# Side chain by side chain: a minibinder for a ribonuclease HI protein

The target is a ribonuclease HI family protein from Bacillota.

Target sequence: MRTIMYIDGASRGNPGPASCAAVILSEGVPEREIGLFIGTTTNNVAEYAALILGLQEAKDLGSEEVVIFSDSNLCVQQIKGEFKVSSPNLSPLHKKATELLKGFSHWEIHHIPREKNERADSLTDRILDLERLISKELNS

Starting minibinder: MNIDIEIKFEEKDPEIDEELLRRIARIFVELVLEAGINSPDEFVKLVDGTIYIFKKERKGNKITVTIKKIRKYSQ

Every structure and effect described here is a computer prediction, not a measurement.

## The first helix and the second strand

The first candidate changes binder Glu34 to Tyr, in the first helix, where the glutamate only grazes the target's Pro92 and Lys96. With this mutation, predicted affinity holds steady. The tyrosine just brushes Pro92, so the position is probably too peripheral for a ring to help.

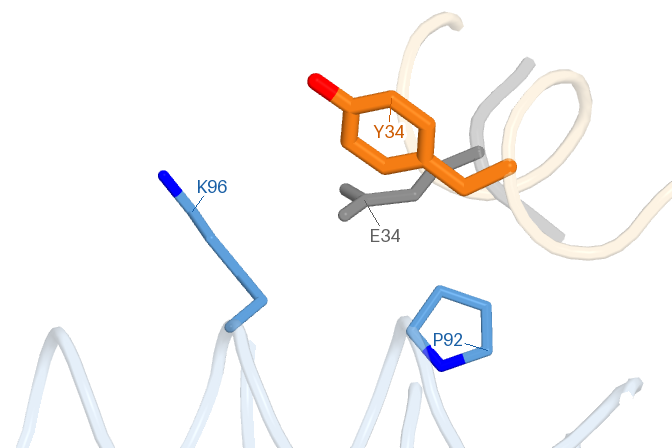
Glu34 to Tyr, with the old side chain in gray, the new one in orange, and target Pro92 and Lys96 in blue. Throughout, dashed lines are the polar contacts of just the one model drawn; the text counts only contacts that most of the models share.

Earlier in the helix, binder Leu20 rests against the target's Arg32. Per the model, binding after Leu20 to Tyr moves neither up nor down. The tyrosine hydrogen-bonds to Arg32 and adds packing on target Ile34 and Glu57, but binder Ile24 loses touch with target Leu36, which may offset the gain.

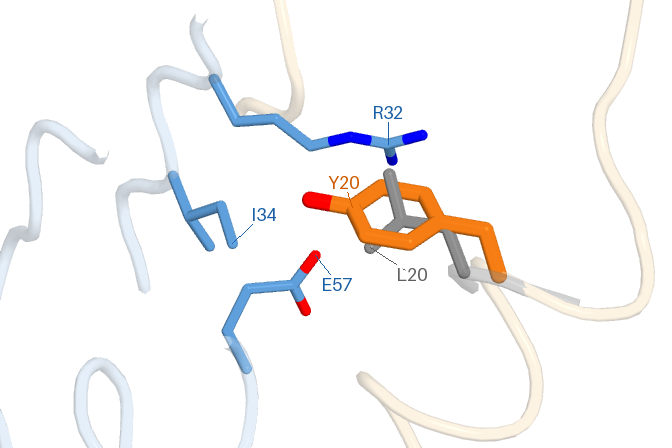
Leu20 to Tyr, with target Arg32, Ile34 and Glu57.

In the binder's second strand, Leu46 pairs its backbone with target Gly35 and lays its side chain on target Arg126 and Ile127. Leu46 to Trp leaves predicted binding essentially unchanged. Tryptophan keeps these contacts and also packs on target Gly35, Leu123 and Leu130, which suggests that leucine already covers the surface that matters.

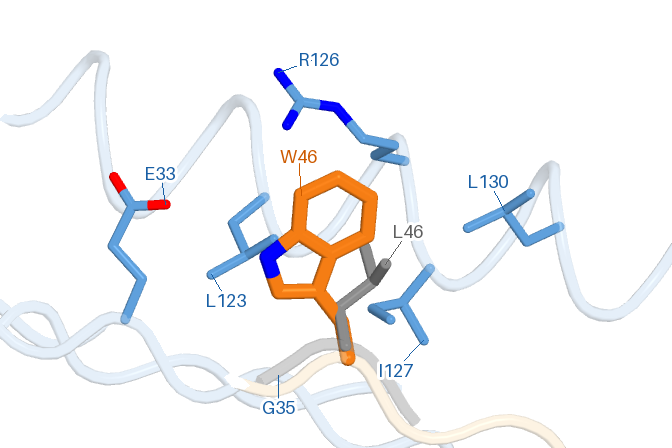
Leu46 to Trp, with target Gly35, Leu123, Arg126, Ile127 and Leu130.

The next mutation modeled is Val32 to Phe, at a binder helix position that skims target Ile38, and it appears to leave binding unaffected. The larger ring also only skims Ile38, so it seems to bury little new surface.

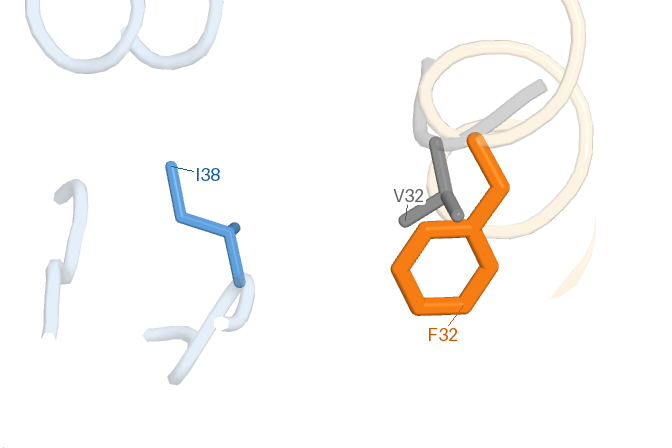
Val32 to Phe, with target Ile38.

Leu20 to Asp replaces the binder leucine lying against target Arg32 with a negative charge. Once it is made, the binder is expected to grip about as tightly as before. The aspartate forms a salt bridge with Arg32 but also sits near the target's negative Glu57, so attraction and repulsion may cancel.

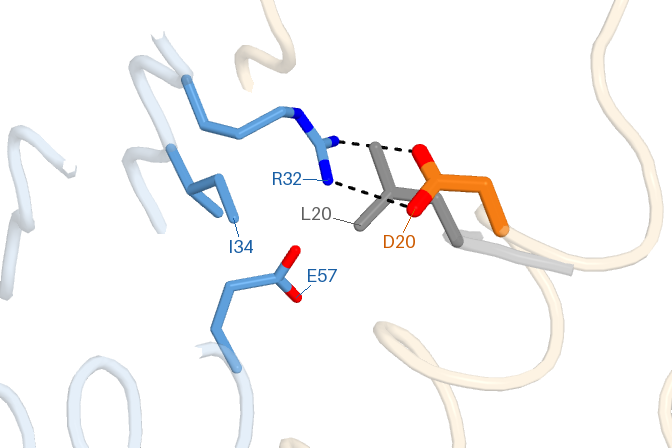
Leu20 to Asp, with target Arg32, Ile34 and Glu57.

Binder Val44, in the second strand, sits against Leu130 and Glu131 of a target helix, and its backbone hydrogen-bonds to Glu131. When the binder is modified through Val44 to Met, its predicted affinity falls. The model cannot place this candidate reliably, so there are no new contacts to read. One possibility is that long, flexible methionine fits poorly where compact valine sits. The starting design remains the best so far.

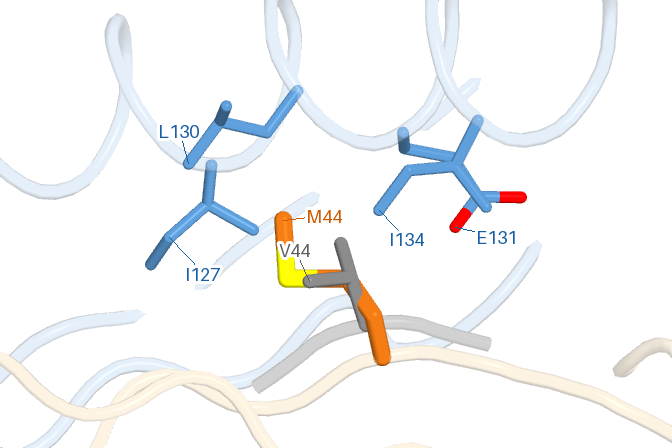
Val44 to Met, with target Ile127, Leu130, Glu131 and Ile134.

## The helix face and the third strand

Binder Phe28 reaches from the helix to Ile38, on a target strand. After Phe28 to His, modeled binding moves upward, and this becomes the best design so far. The histidine packs against target Leu36 and hydrogen-bonds to the backbone of target Phe37, while binder Lys45 gives up its own bond to that backbone.

A ring that can both pack and satisfy a polar backbone group plausibly suits this strand better than a purely nonpolar one. The gain comes even though binder Arg23 loses its salt bridge to target Asp60 and binder Ile24 parts from Leu36.

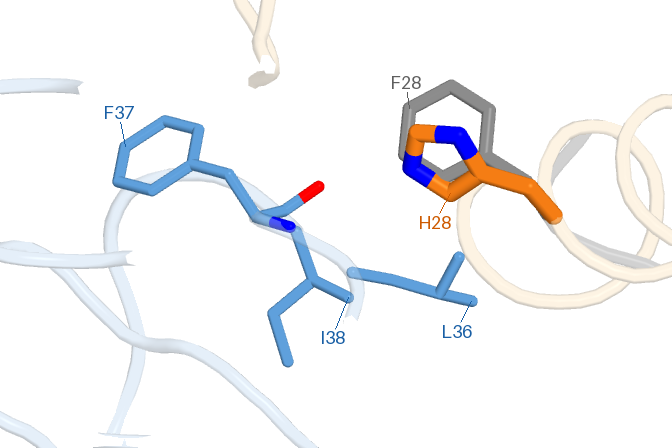
Phe28 to His, with target Leu36, Phe37 and Ile38.

With His28 carried forward, the next candidate alters the binder's third strand, where Ile53 touches target Ile134. Ile53 to Leu makes no clear difference to predicted binding. The leucine meets target Leu138 instead, and binder Asn38 loses its backbone hydrogen bond with target Thr40. In this setting the changes look like an even trade, and isoleucine stays.

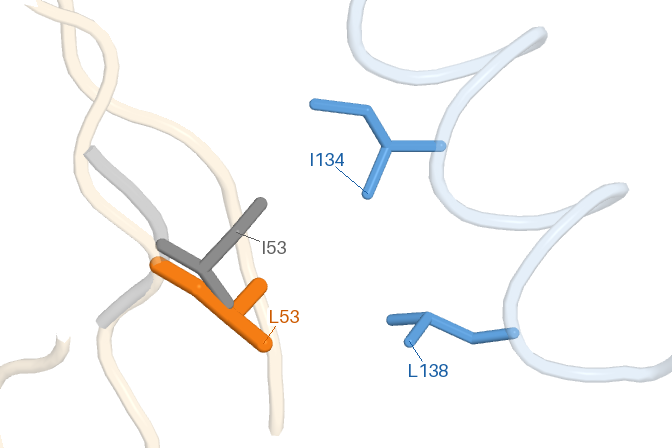
Ile53 to Leu, with target Ile134 and Leu138.

Binder Ile27 lies against Leu53 and Gln56 on a target helix. Modeled here is Ile27 to Thr, which appears to have little effect on binding. Threonine, smaller but similarly branched, keeps both contacts, probably enough for this partly polar patch.

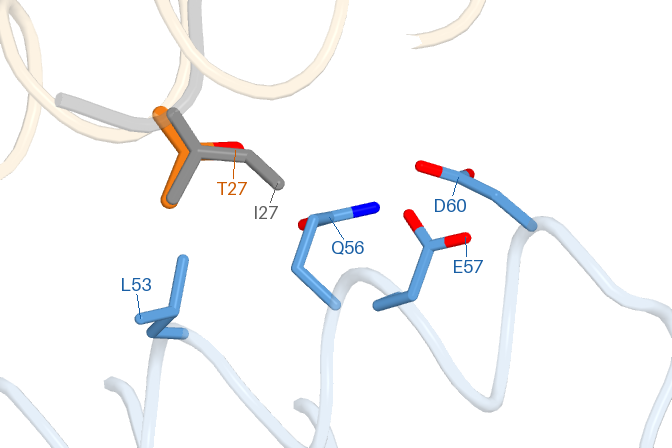
Ile27 to Thr, with target Leu53, Gln56, Glu57 and Asp60.

One helical turn away, binder Ile24 contacts target Ile34. With Ile24 to Met in place, the binder is predicted to hold the target more loosely than the best design so far does. Yet methionine reaches both Ile34 and Leu36 of the target, and new polar contacts appear elsewhere, so the contacts do not explain the loss. The cost of fixing a flexible side chain in place may contribute.

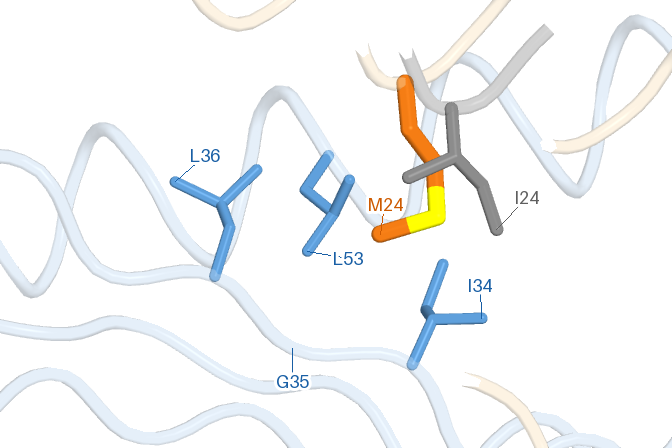
Ile24 to Met, with target Ile34, Gly35, Leu36 and Leu53.

## The loop after the helix

Binder Ile37 nestles among the target's Ile38, Gly39, Thr41 and Val45. This candidate modifies the binder through Ile37 to Asn, and its predicted affinity falls steeply. Asparagine hydrogen-bonds to the backbone of target Ile38 but retains none of the packing.

The damage spreads: binder Ala35 leaves target Leu93, and backbone bonds break between binder Asn38 and target Thr40 and between binder Val44 and target Phe37. The isoleucine seems to be a hydrophobic anchor that holds the neighboring backbone in place, and it stays.

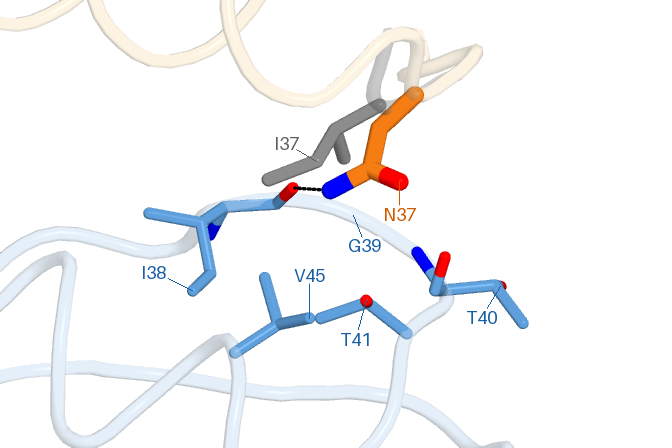
Ile37 to Asn, with target Ile38, Gly39, Thr40, Thr41 and Val45.

## The binder's strands against the target's C-terminal helix

In the best design so far, binder Leu46 pairs with target Gly35 and leans on target Arg126, Ile127 and Leu130. According to the model, binding after Leu46 to Gly moves downward. The backbone bond survives, but the side-chain packing is gone. Strand pairing alone apparently cannot make up for it, and glycine may also loosen the strand.

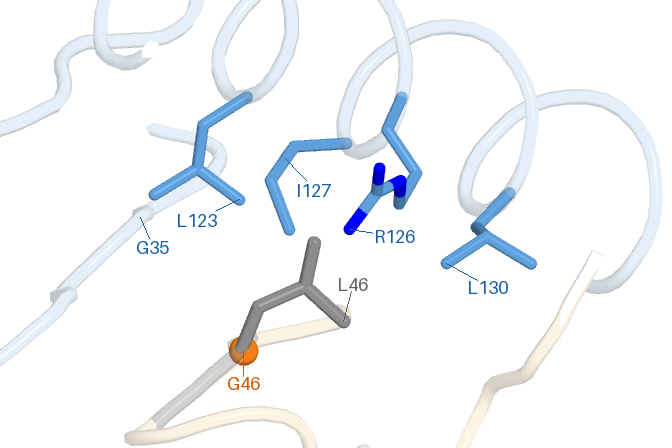
Leu46 to Gly, with target Gly35, Leu123, Arg126, Ile127 and Leu130.

Next door, binder Lys45 lies against target Leu36. Lys45 to Ala greatly strengthens predicted binding and joins His28 in the best design so far. The alanine itself makes only glancing contact with target Gly35, Leu36 and Ile127. Around it, however, binder Ile24 regains Leu36, His28 adds packing on target Ile38, and Arg23 recovers its salt bridge with target Asp60.

A likely reading is that the long, charged lysine, no longer bonded to the target backbone, crowds a largely hydrophobic patch, and trimming it lets the helix settle. The salt bridge alone is an unlikely cause, since it also returns in candidates that fare worse.

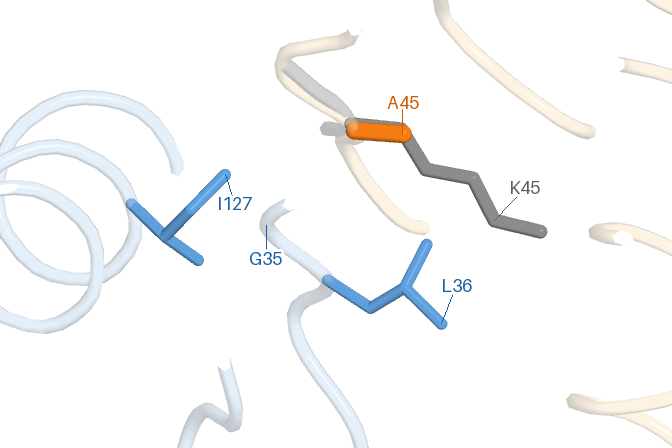
Lys45 to Ala, with target Gly35, Leu36 and Ile127.

On this background, binder Leu46 still touches target Arg126, Ile127 and Leu130. The mutation modeled is Leu46 to Phe, and binding appears unaffected. The ring keeps the backbone bond to target Gly35 and exchanges Leu130 for Leu123, while binder Tyr73 comes off Arg126. Taken with tryptophan and glycine, this suggests that the site needs hydrophobic bulk but gains nothing beyond leucine, which is retained.

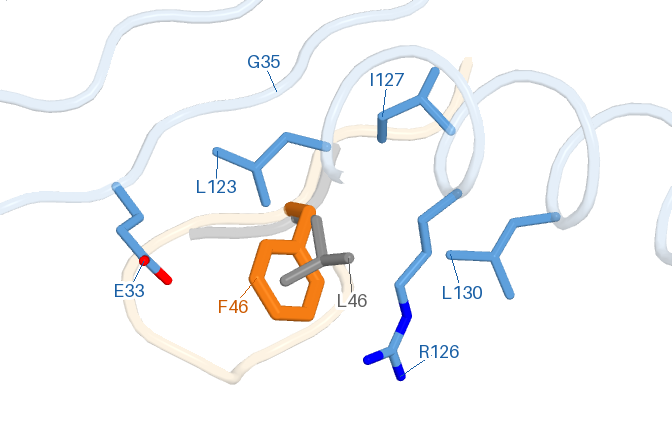
Leu46 to Phe, with target Gly35, Leu123, Arg126, Ile127 and Leu130.

Binder Val44 now pairs its backbone with target Phe37 and fits among target Ile127, Leu130, Glu131 and Ile134. Once Val44 to Leu is made, the binder is expected to hold on about as tightly as the best design so far. Leucine preserves the pairing and most of the packing, though it loses Ile134 and the hydrogen bond to Glu131. Valine stays. A branched side chain may fit here better than methionine, although the two substitutions are made on different backgrounds.

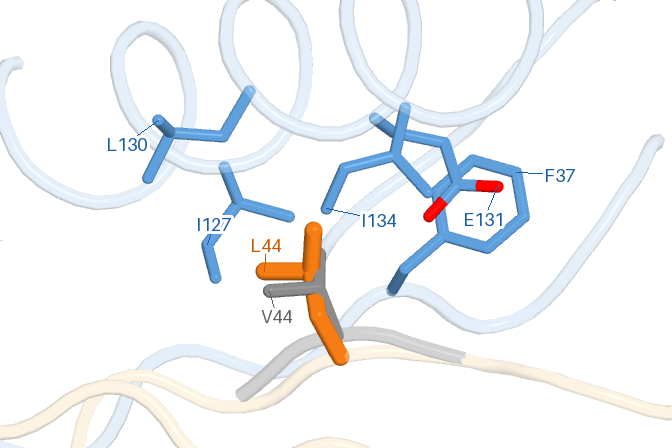
Val44 to Leu, with target Phe37, Ile127, Leu130, Glu131 and Ile134.

Binder Ile53 still rests on target Ile134. The binder is again modified through Ile53 to Leu, now with Ala45 present, and its predicted affinity rises, so the mutation is kept. As before, leucine shifts to target Leu138. This time the backbone bond between binder Asn38 and target Thr40 survives, while binder Leu46 loses contact with target Leu130. That may be a cheaper trade, though the contacts do not settle why the same mutation fares differently.

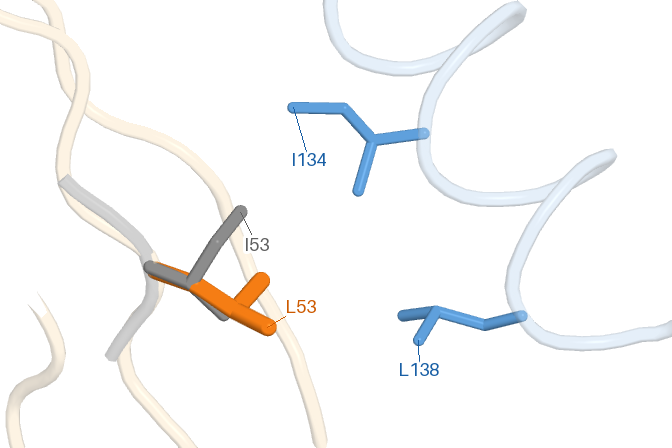
Ile53 to Leu, beside target Ile134 and Leu138.

## The whole interface

The best design overall carries Phe28 to His, Lys45 to Ala and Ile53 to Leu. It is predicted to bind far better than the starting design, and its interface is modeled with confidence.

Final sequence: MNIDIEIKFEEKDPEIDEELLRRIARIHVELVLEAGINSPDEFVALVDGTIYLFKKERKGNKITVTIKKIRKYSQ

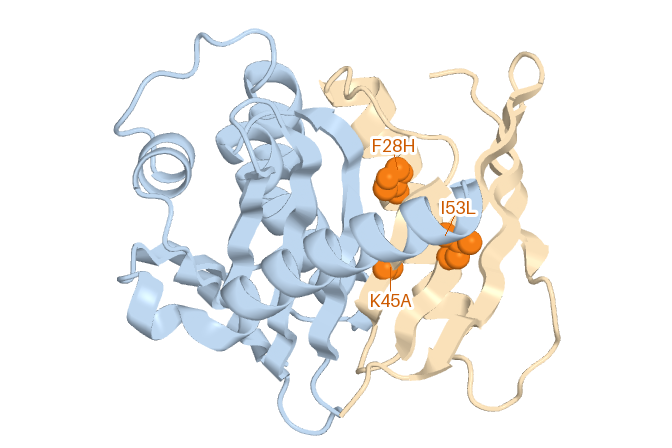
The final complex, with the target in pale blue, the binder in pale orange, and side chains that differ from the start as orange spheres.

The predictions favor a binder that pairs its backbone with the target strand running from Glu33 to Thr40, using binder positions 38, 44, 46 and 48, and supports that pairing with hydrophobic side chains. On the binder, that means a nonpolar anchor such as isoleucine at 37, valine or leucine at 44, and leucine or an aromatic residue at 46. They also favor histidine at 28, where it can both pack and hydrogen-bond, a small residue at 45, and, with those in place, leucine at 53.

Binder positions 20, 27, 32 and 34 tolerate the substitutions tried but gain nothing from them. The changes to avoid, by these predictions, are methionine at 24 or 44, glycine at 46, a return to lysine at 45 alongside His28, and a polar residue such as asparagine in place of the anchor at 37.